Scientist: The target is a Nocardia protein containing a resolvase/invertase-type recombinase catalytic domain: MTLKPIAVGYLRRDIAGVAQPWNETQIRSLARRLGYNLAKTVVFGASTAHPVPELIEAARRAKADAVIVPSVTHFDGNAVPGELTRVVDVVTVSPEETYARWSLNPTRWSDHTPDPT

The starting binder is a nanobody, numbered sequentially along its chain: QVQLVESGGGLVQTGGSLRLSCAASGRTSSIYAMGWFRQAPGKEREFVSSIIMSDGMRFYANSVKGRFTISRDNAKNTVYLQMNSLKAEDTAVYYCAAPSLPHYRAYLIELFDYWGQGTQVTVSS

Modelled complex:
């Protein structure tokens, strides 16, 4: 039984290039410092058709609370995808920041009132 | 036990900047994190940014990343929110808040028990 939140690493090998082993080390090191149990690191290449949906599925299977990436350059558009932060925190190594996951449903109406919007 | 007082709100044009401050007093040695939430008329109170006081790890809502920067001054038990490139959708009452207990998700609204009175930020075209 683990008390630590689970993280999944993520990187694009075509973005990391020769730095990939260093990026993987940085992800492991940051996970350890922040108190995550790093389940695995997902590595996709340029030919992966739908990297964000596949990453979301990998995070779901691992029951991850966070995805850890070297930087936002590993996402198309150099930005954290909104659909990813709907389900996990996204932690960047450089700079060291966390993009907080967000709530889709207000809790104060969950029992009796339909979503007013 | 902990009192939070915001300052720095006001009226600013789109593209402008404001700097909010939040000073904590009382039992400040127990403050794990401090942060900012905001609430626009007719909307839910939402997370903006927070910072862990001991190590400086910063948290941002995706909607403000790149535009807002949180910082801390531990000697003064104060946090600052620098808001740049302001947009009309940033108009809200901004609340300083602190959780009562440590948590690795230092942005979950239900964990924040200490709240300031709020400061109005209005972004006009």
């Amino acid at each position: 039984m683990t008390l630590k939140p689970i993280a999944v690493g993520y990187l694009r090998r075509d973005i990391a290039g020769v730095a990939q082993p260093w990026n993987e080390t940085q992800i492991r090191s940051l996970a350890r410092r922040l108190g995550y149990n790093l389940a695995k690191t997902v590595v996709f290449g340029a030919s992966t058709a739908h990297p964000v949906p596949e990453l979301i599925e990998a995070a779901r299977r691992a029951k991850a609370d966070a995805v850890i990436v070297p930087s936002v350059t590993h996402f198309d558009g150099n930005a954290v995808p909104g659909e990813l932060t709907r389900v996990v925190d996204v932690v960047t190594v450089s700079p060291e920041e966390t993009y907080a996951r967000w709530s889709l449903n207000p809790t104060r109406w969950s029992d009796h009132t339909p979503d007013p919007t | 036990q902990v009192q939070l007082v915001e300052s720095g709100g006001g009226l600013v044009q789109t593209g402008g900047s404001l700097r909010l401050s939040c000073a904590a007093s009382g039992r400040t040695s127990s403050i794990y994190a401090m942060g900012w939430f905001r609430q626009a008329p007719g909307k839910e109170r939402e997370f903006v940014s927070s910072i862990i006081m001991s190590d400086g790890m910063r948290f941002y809502a995706n909607s403000v990343k790149g535009r807002f920067t949180i910082s801390r001054d531990n000697a003064k038990n104060t946090v600052y929110l620098q808001m740049n490139s302001l947009k009309a959708e940033d108009t809200a009452v901004y609340y300083c808040a602190a959780p009562s207990l440590p948590h690795y998700r230092a942005y979950l609204i239900e964990l924040f028990d200490y709240w300031g009175q709020g400061t109005q930020v209005t972004v006009s075209s």

Where does it sit?

Colleague: Its CDR2 and adjoining framework pair backbone to backbone with the target around Thr98 and Ala100, while CDR3 reaches the target's Pro5, Tyr36, Asp65, Asp89 and Arg101. All structures and binding outcomes here are computed predictions, not laboratory measurements.

Scientist: The binder's CDR3 Tyr107 hydrogen-bonds to the target's Asp89 and Arg101 and rests against Ala100. What does tyrosine 107 to isoleucine do?

Colleague: It scores below the starting design, with no reliable pose. Isoleucine lacks a hydroxyl for those hydrogen bonds, which may contribute.

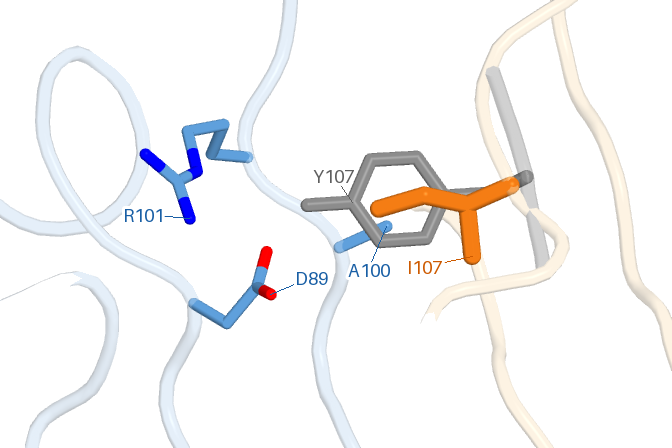
Tyrosine 107 to isoleucine, overlaid on the earlier pose near Asp89, Ala100 and Arg101, with the old side chain gray, the new orange and target residues blue. Only one of the repeated predictions is pictured each time, with dashes for its possible hydrogen bonds; the discussion ignores those that don't recur across predictions.

Scientist: In CDR3, Tyr104 touches the target's Pro5 and Tyr36 and hydrogen-bonds to Asp65, while Arg105 lies against the target's Arg101. What about tyrosine 104 to tryptophan, arginine 105 to glutamate and tyrosine 107 to glutamate?

Colleague: The predicted effect is negative, and the placement is uncertain. Glutamate 107 might repel the target's Asp89, but no substitution is isolated.

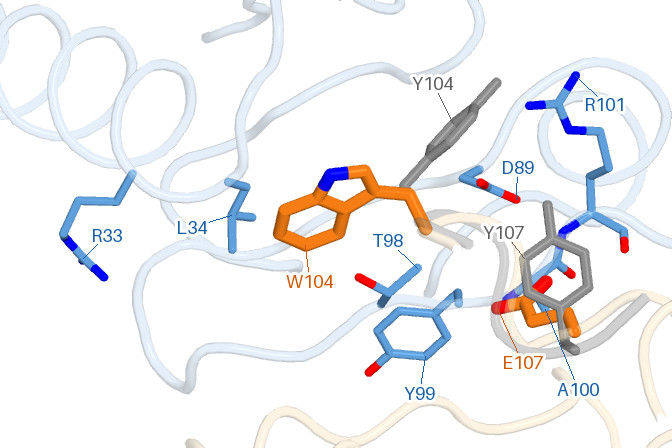
Tyrosine 104 to tryptophan and tyrosine 107 to glutamate, overlaid on the earlier pose near the target's Leu34, Asp89 and Arg101.

Scientist: CDR2's Phe59 leans on the target's Thr98. Suppose we combine phenylalanine 59 to valine, arginine 105 to histidine and tyrosine 107 to serine?

Colleague: That scores about level with the start, which stays. No dependable pose explains why, but losing Tyr107 evidently doesn't always lower the score.

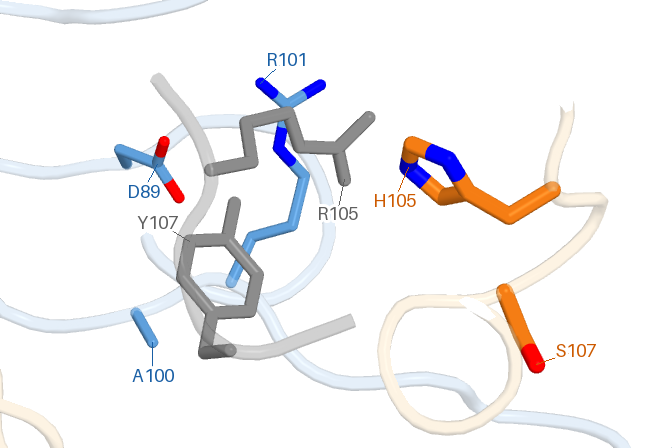
Tyrosine 107 to serine and arginine 105 to histidine, overlaid on the earlier pose near the target's Asp89, Ala100 and Arg101.

Scientist: CDR2's Arg58 bonds backbone to backbone with the target's Thr98. How about arginine 58 to lysine, tyrosine 104 to histidine, arginine 105 to tyrosine and tyrosine 107 to glutamate?

Colleague: This variant is inferior by the score. Its position on the target is unresolved, leaving the cause open.

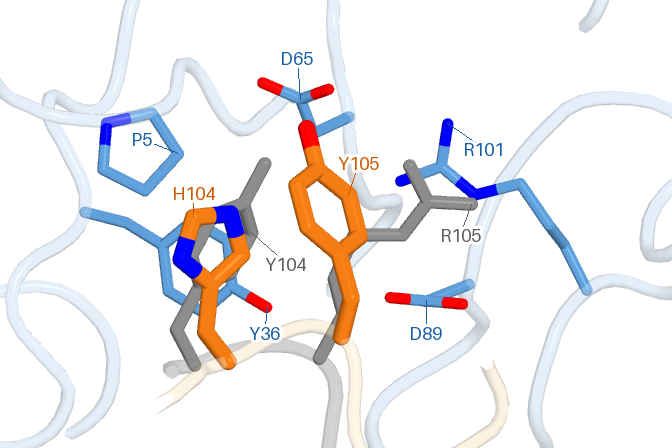
Arginine 105 to tyrosine and tyrosine 104 to histidine, overlaid on the earlier pose near the target's Tyr36, Asp65 and Arg101.

Scientist: And phenylalanine 59 to leucine, tyrosine 104 to phenylalanine and tyrosine 107 to arginine?

Colleague: It comes out behind in the prediction, again without a trustworthy pose. Phenylalanine cannot hydrogen-bond to the target's Asp65, though the other substitutions could matter as much.

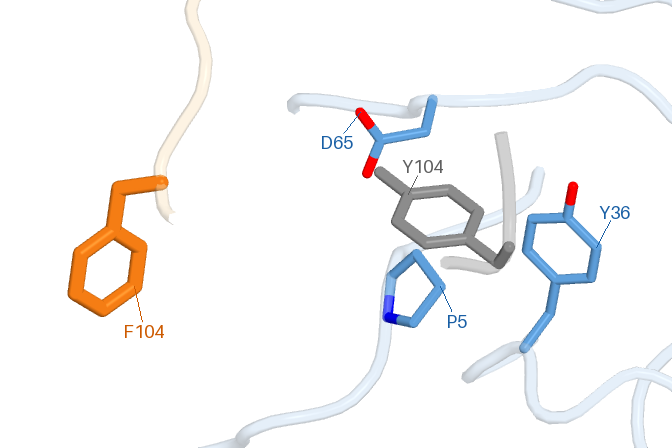
Tyrosine 104 to phenylalanine, overlaid on the earlier pose near the target's Pro5, Tyr36 and Asp65.

Scientist: What about tyrosine 107 to glutamine alone, beside the target's Asp89 and Arg101?

Colleague: It is predicted to diminish binding, with the placement in doubt. Glutamine can hydrogen-bond, so the ring's shape and reach may matter too. The start remains the best design so far.

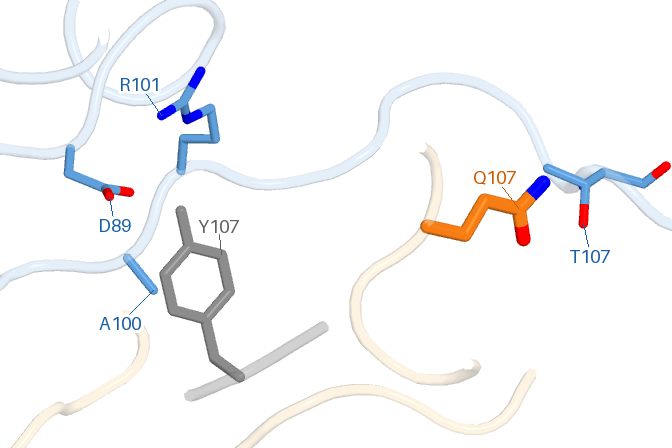
Tyrosine 107 to glutamine, overlaid on the earlier pose near the target's Asp89, Ala100 and Arg101.

Scientist: Met57 in CDR2 nestles against the target's Leu34 and Glu97. What happens with methionine 57 to histidine?

Colleague: It is predicted to boost binding greatly and becomes the best design so far. Histidine keeps those contacts and hydrogen-bonds to the target's Glu96 and Thr98, so its ring probably suits a spot that is part greasy, part polar. The pose shifts: the binder's Asp55 and Lys65 form salt bridges with the target's Arg33 and Glu97 respectively, while the binder's Asn62 loses its bond to the target's Val80 backbone.

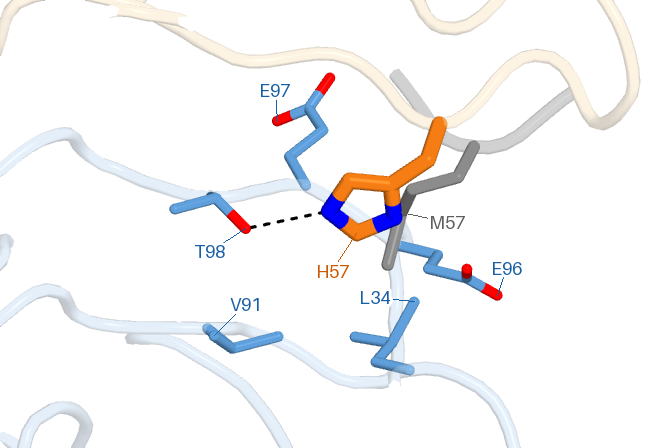
Methionine 57 to histidine, with the target's Leu34, Glu96, Glu97 and Thr98.

Scientist: Tyr104 now touches the target's Pro5, Tyr36 and Asp65, Arg105 remains near its Arg101, and CDR3's Asp113 has no steady contact. What of tyrosine 104 to alanine, arginine 105 to glutamine and aspartate 113 to valine?

Colleague: The variant is superior by the score, and all are carried forward. In a shifted pose, Ala104 bonds backbone to backbone with the target's Leu34 and touches Tyr36. Gln105 only grazes the surface, and Val113 stays clear. The binder's Arg58 gains a backbone bond to the target's Glu96, and its His103 meets the target's Pro5. A smaller residue may let the loop approach, and glutamine removes a like-charge pairing, but the credit can't be divided.

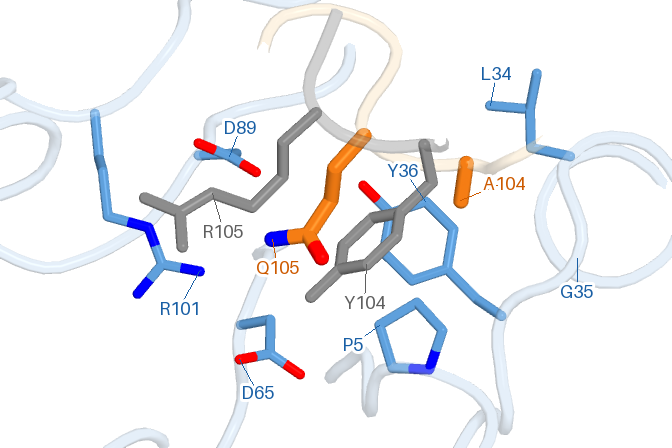
Tyrosine 104 to alanine and arginine 105 to glutamine, with the target's Leu34, Tyr36 and Arg101.

Scientist: CDR2's Asp55 pairs with the target's Arg33 but lies near its Glu96. With His57 and Ala104 bonded as described, what about aspartate 55 to serine, histidine 57 to methionine and alanine 104 to tyrosine?

Colleague: It scores far below the best design so far. The pose moves, Ser55 has no lasting contact, Met57 lacks histidine's hydrogen bonds, and Tyr104 loses the backbone bond to the target's Leu34. The new Arg58 and His103 contacts go too. These losses probably add up.

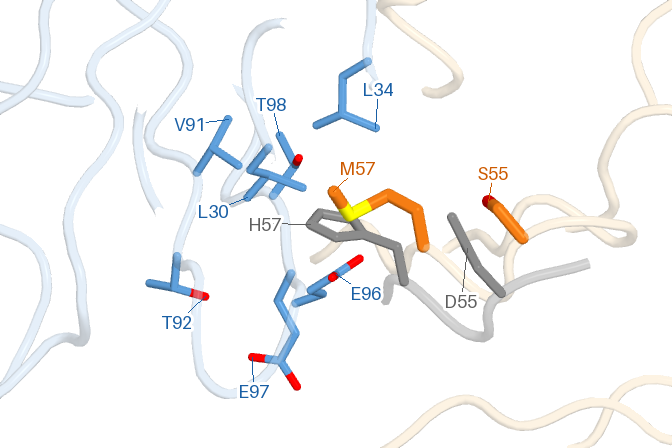
Histidine 57 to methionine and aspartate 55 to serine, with the target's Leu34, Glu96 and Thr98.

Scientist: Take aspartate 55 to tyrosine, with proline 99 to alanine, serine 100 to threonine and leucine 101 to glutamate, at CDR3 positions lacking steady target contact?

Colleague: That comes out ahead in the prediction, and all are kept. Tyr55 lies against the target's Arg33 and Leu34, trading the salt bridge for packing and removing a negative charge near Glu96. That plausibly helps, although the CDR3 substitutions, still out of contact, could reshape the loop. The binder's His103 leaves the target's Pro5.

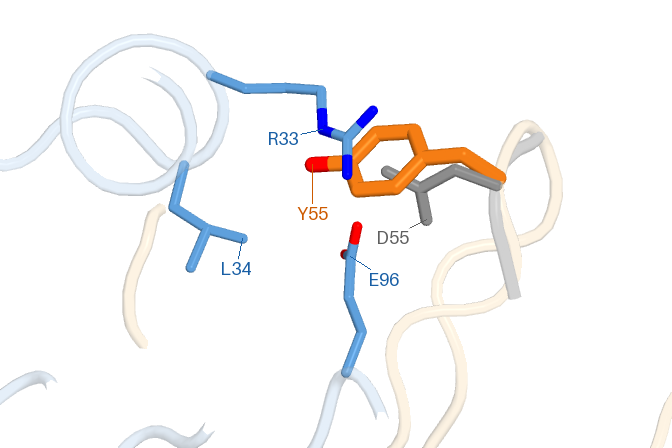
Aspartate 55 to tyrosine, with the target's Arg33, Leu34 and Glu96.

Scientist: Arg58 bonds to the backbone of the target's Glu96 and Thr98. What does arginine 58 to lysine do alone?

Colleague: The predicted effect is neutral, so arginine stays. Lysine preserves those bonds, as expected for main-chain contacts.

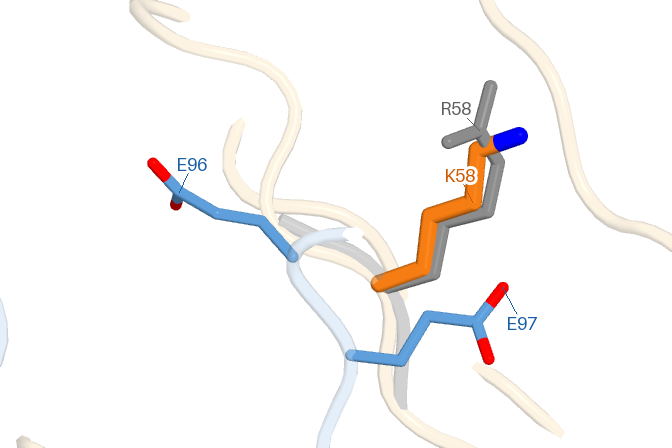
Arginine 58 to lysine, with the target's Glu96 and Glu97.

Scientist: Gln105 brushes the target around Asp89, and CDR3's Ile109 has no steady contact. How about arginine 58 to tyrosine, glutamine 105 to valine and isoleucine 109 to leucine?

Colleague: It is far inferior by the score, and no convincing pose emerges. The earlier contacts don't explain so large a drop.

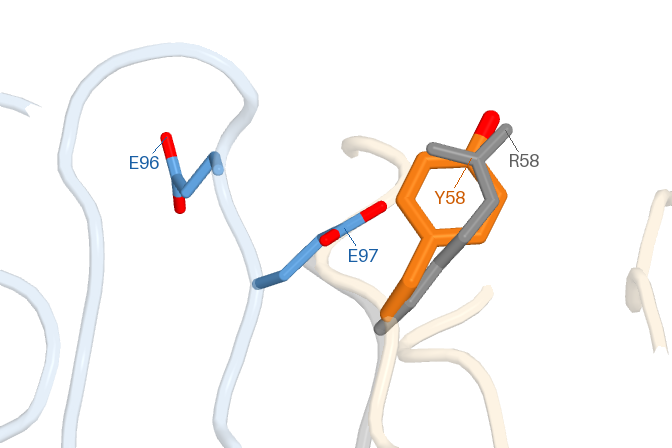
Arginine 58 to tyrosine, with the target's Glu96 and Glu97.

Scientist: Tyr55, His57 and Ala104 all touch the target's Leu34. What about tyrosine 55 to serine, histidine 57 to methionine, alanine 104 to tyrosine and glutamine 105 to arginine?

Colleague: The predicted effect is strongly negative. The pose shifts, and Arg105 gains a salt bridge to the target's Asp89 and a bond to its Asp65 backbone, though near its Arg101 again. That apparently cannot offset losing the Leu34 contacts and histidine's hydrogen bonds.

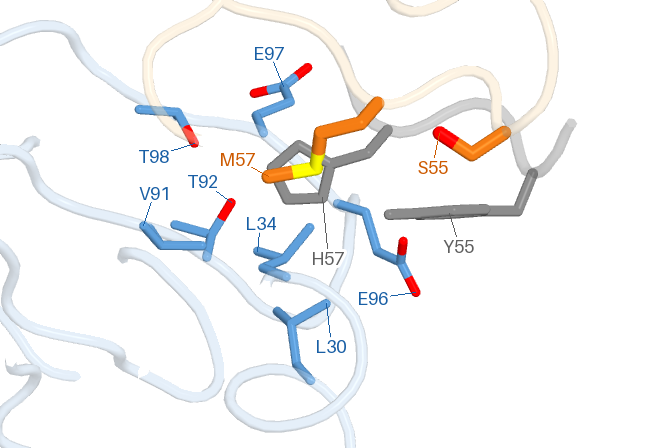
Histidine 57 to methionine and tyrosine 55 to serine, with the target's Leu34, Glu96 and Thr98.

Scientist: CDR3's Glu110 has no steady hold on the target. And glutamate 110 to serine?

Colleague: It scores about the same and isn't kept. Serine also stays out of steady contact, which probably explains the indifference.

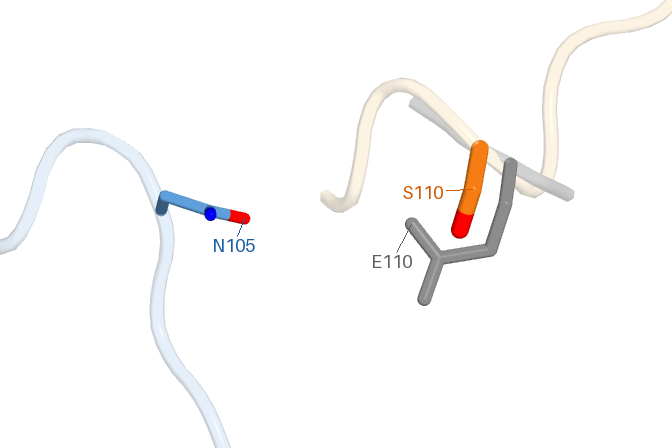
Glutamate 110 to serine, with the target's Asn105.

Scientist: Tyr107 now hydrogen-bonds to the target's Asp89 and touches its Ala100. What follows from tyrosine 55 to phenylalanine, arginine 58 to leucine, alanine 104 to valine and tyrosine 107 to isoleucine?

Colleague: It comes out far behind in the prediction, without a credible pose. Isoleucine 107 scored lower on its own earlier, making it a suspect, but the others may contribute.

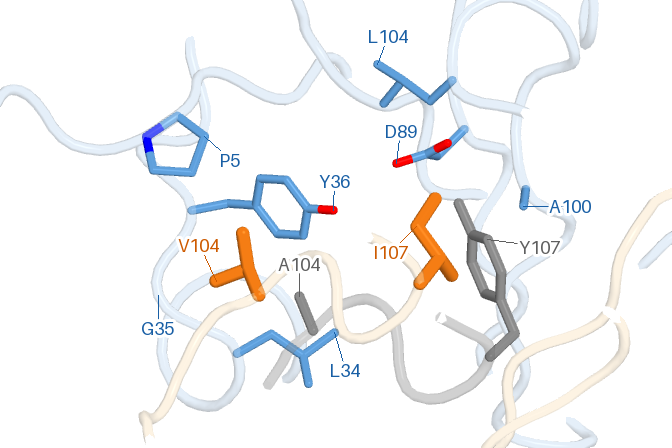
Alanine 104 to valine and tyrosine 107 to isoleucine, with the target's Leu34, Tyr36 and Asp89.

Scientist: His57 touches the target's Leu30, Leu34 and Glu97 and hydrogen-bonds to Glu96 and Thr98. What about histidine 57 to methionine alone?

Colleague: It is predicted to diminish binding sharply. Methionine keeps most of the packing but loses the target's Leu30 and the hydrogen bonds, despite a new bond from the binder's Gln105 to the target's Asp89. This isolates histidine's contribution and suggests that filling the space isn't enough.

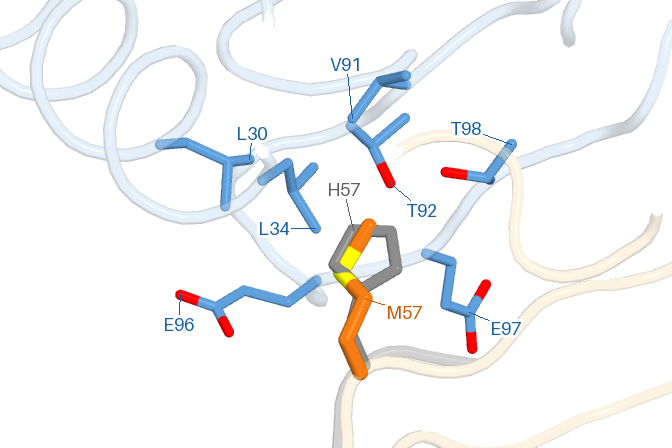
Histidine 57 to methionine, with the target's Leu30, Leu34, Glu96 and Thr98.

Scientist: CDR3's Leu108 makes no consistent contact. What about leucine 108 to valine?

Colleague: The score is essentially unchanged, so leucine stays. Valine just skims the target's Arg108, probably too lightly to matter.

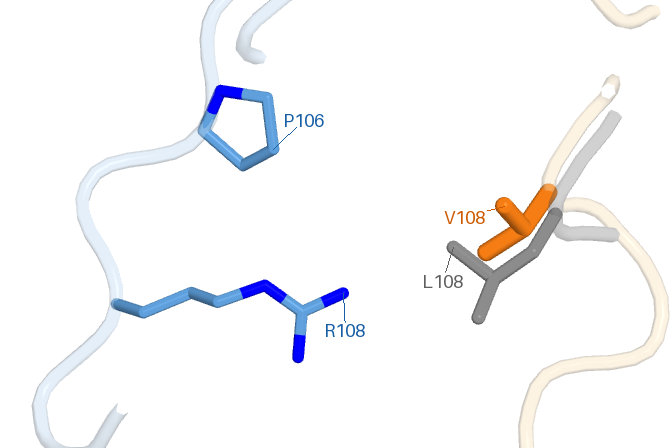
Leucine 108 to valine, with the target's Pro106 and Arg108.

Scientist: Which design is best overall?

Colleague: The one that adds Tyr55, His57, Ala99, Thr100, Glu101, Ala104, Gln105 and Val113 to the start. It scores far above the original, with a confidently predicted interface: QVQLVESGGGLVQTGGSLRLSCAASGRTSSIYAMGWFRQAPGKEREFVSSIIMSYGHRFYANSVKGRFTISRDNAKNTVYLQMNSLKAEDTAVYYCAAATEPHAQAYLIELFVYWGQGTQVTVSS

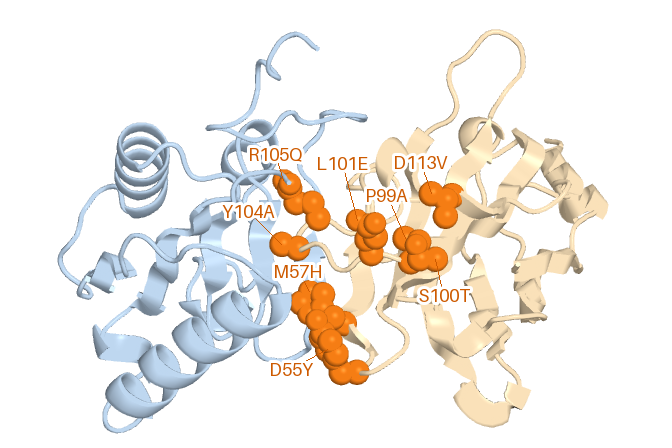
The final complex, with the target pale blue, the binder pale orange and side chains that differ from the start as orange spheres.

Scientist: So what does this target want from a binder?

Colleague: The predictions favor backbone pairing from the binder's positions 58 and 60 along the target's Glu96, Thr98 and Ala100, with arginine or lysine at 58. Most clearly, they favor histidine at 57, packing against the target's leucines while hydrogen-bonding to its Glu96 and Thr98. Tyrosine suits binder position 107, bonding to the target's Asp89. On evidence from combined substitutions, they also favor tyrosine at 55 against the target's Arg33 and Leu34, small alanine at 104 and neutral glutamine at 105. Avoid methionine at 57 and isoleucine or glutamine at 107, and be wary of bulk at 104.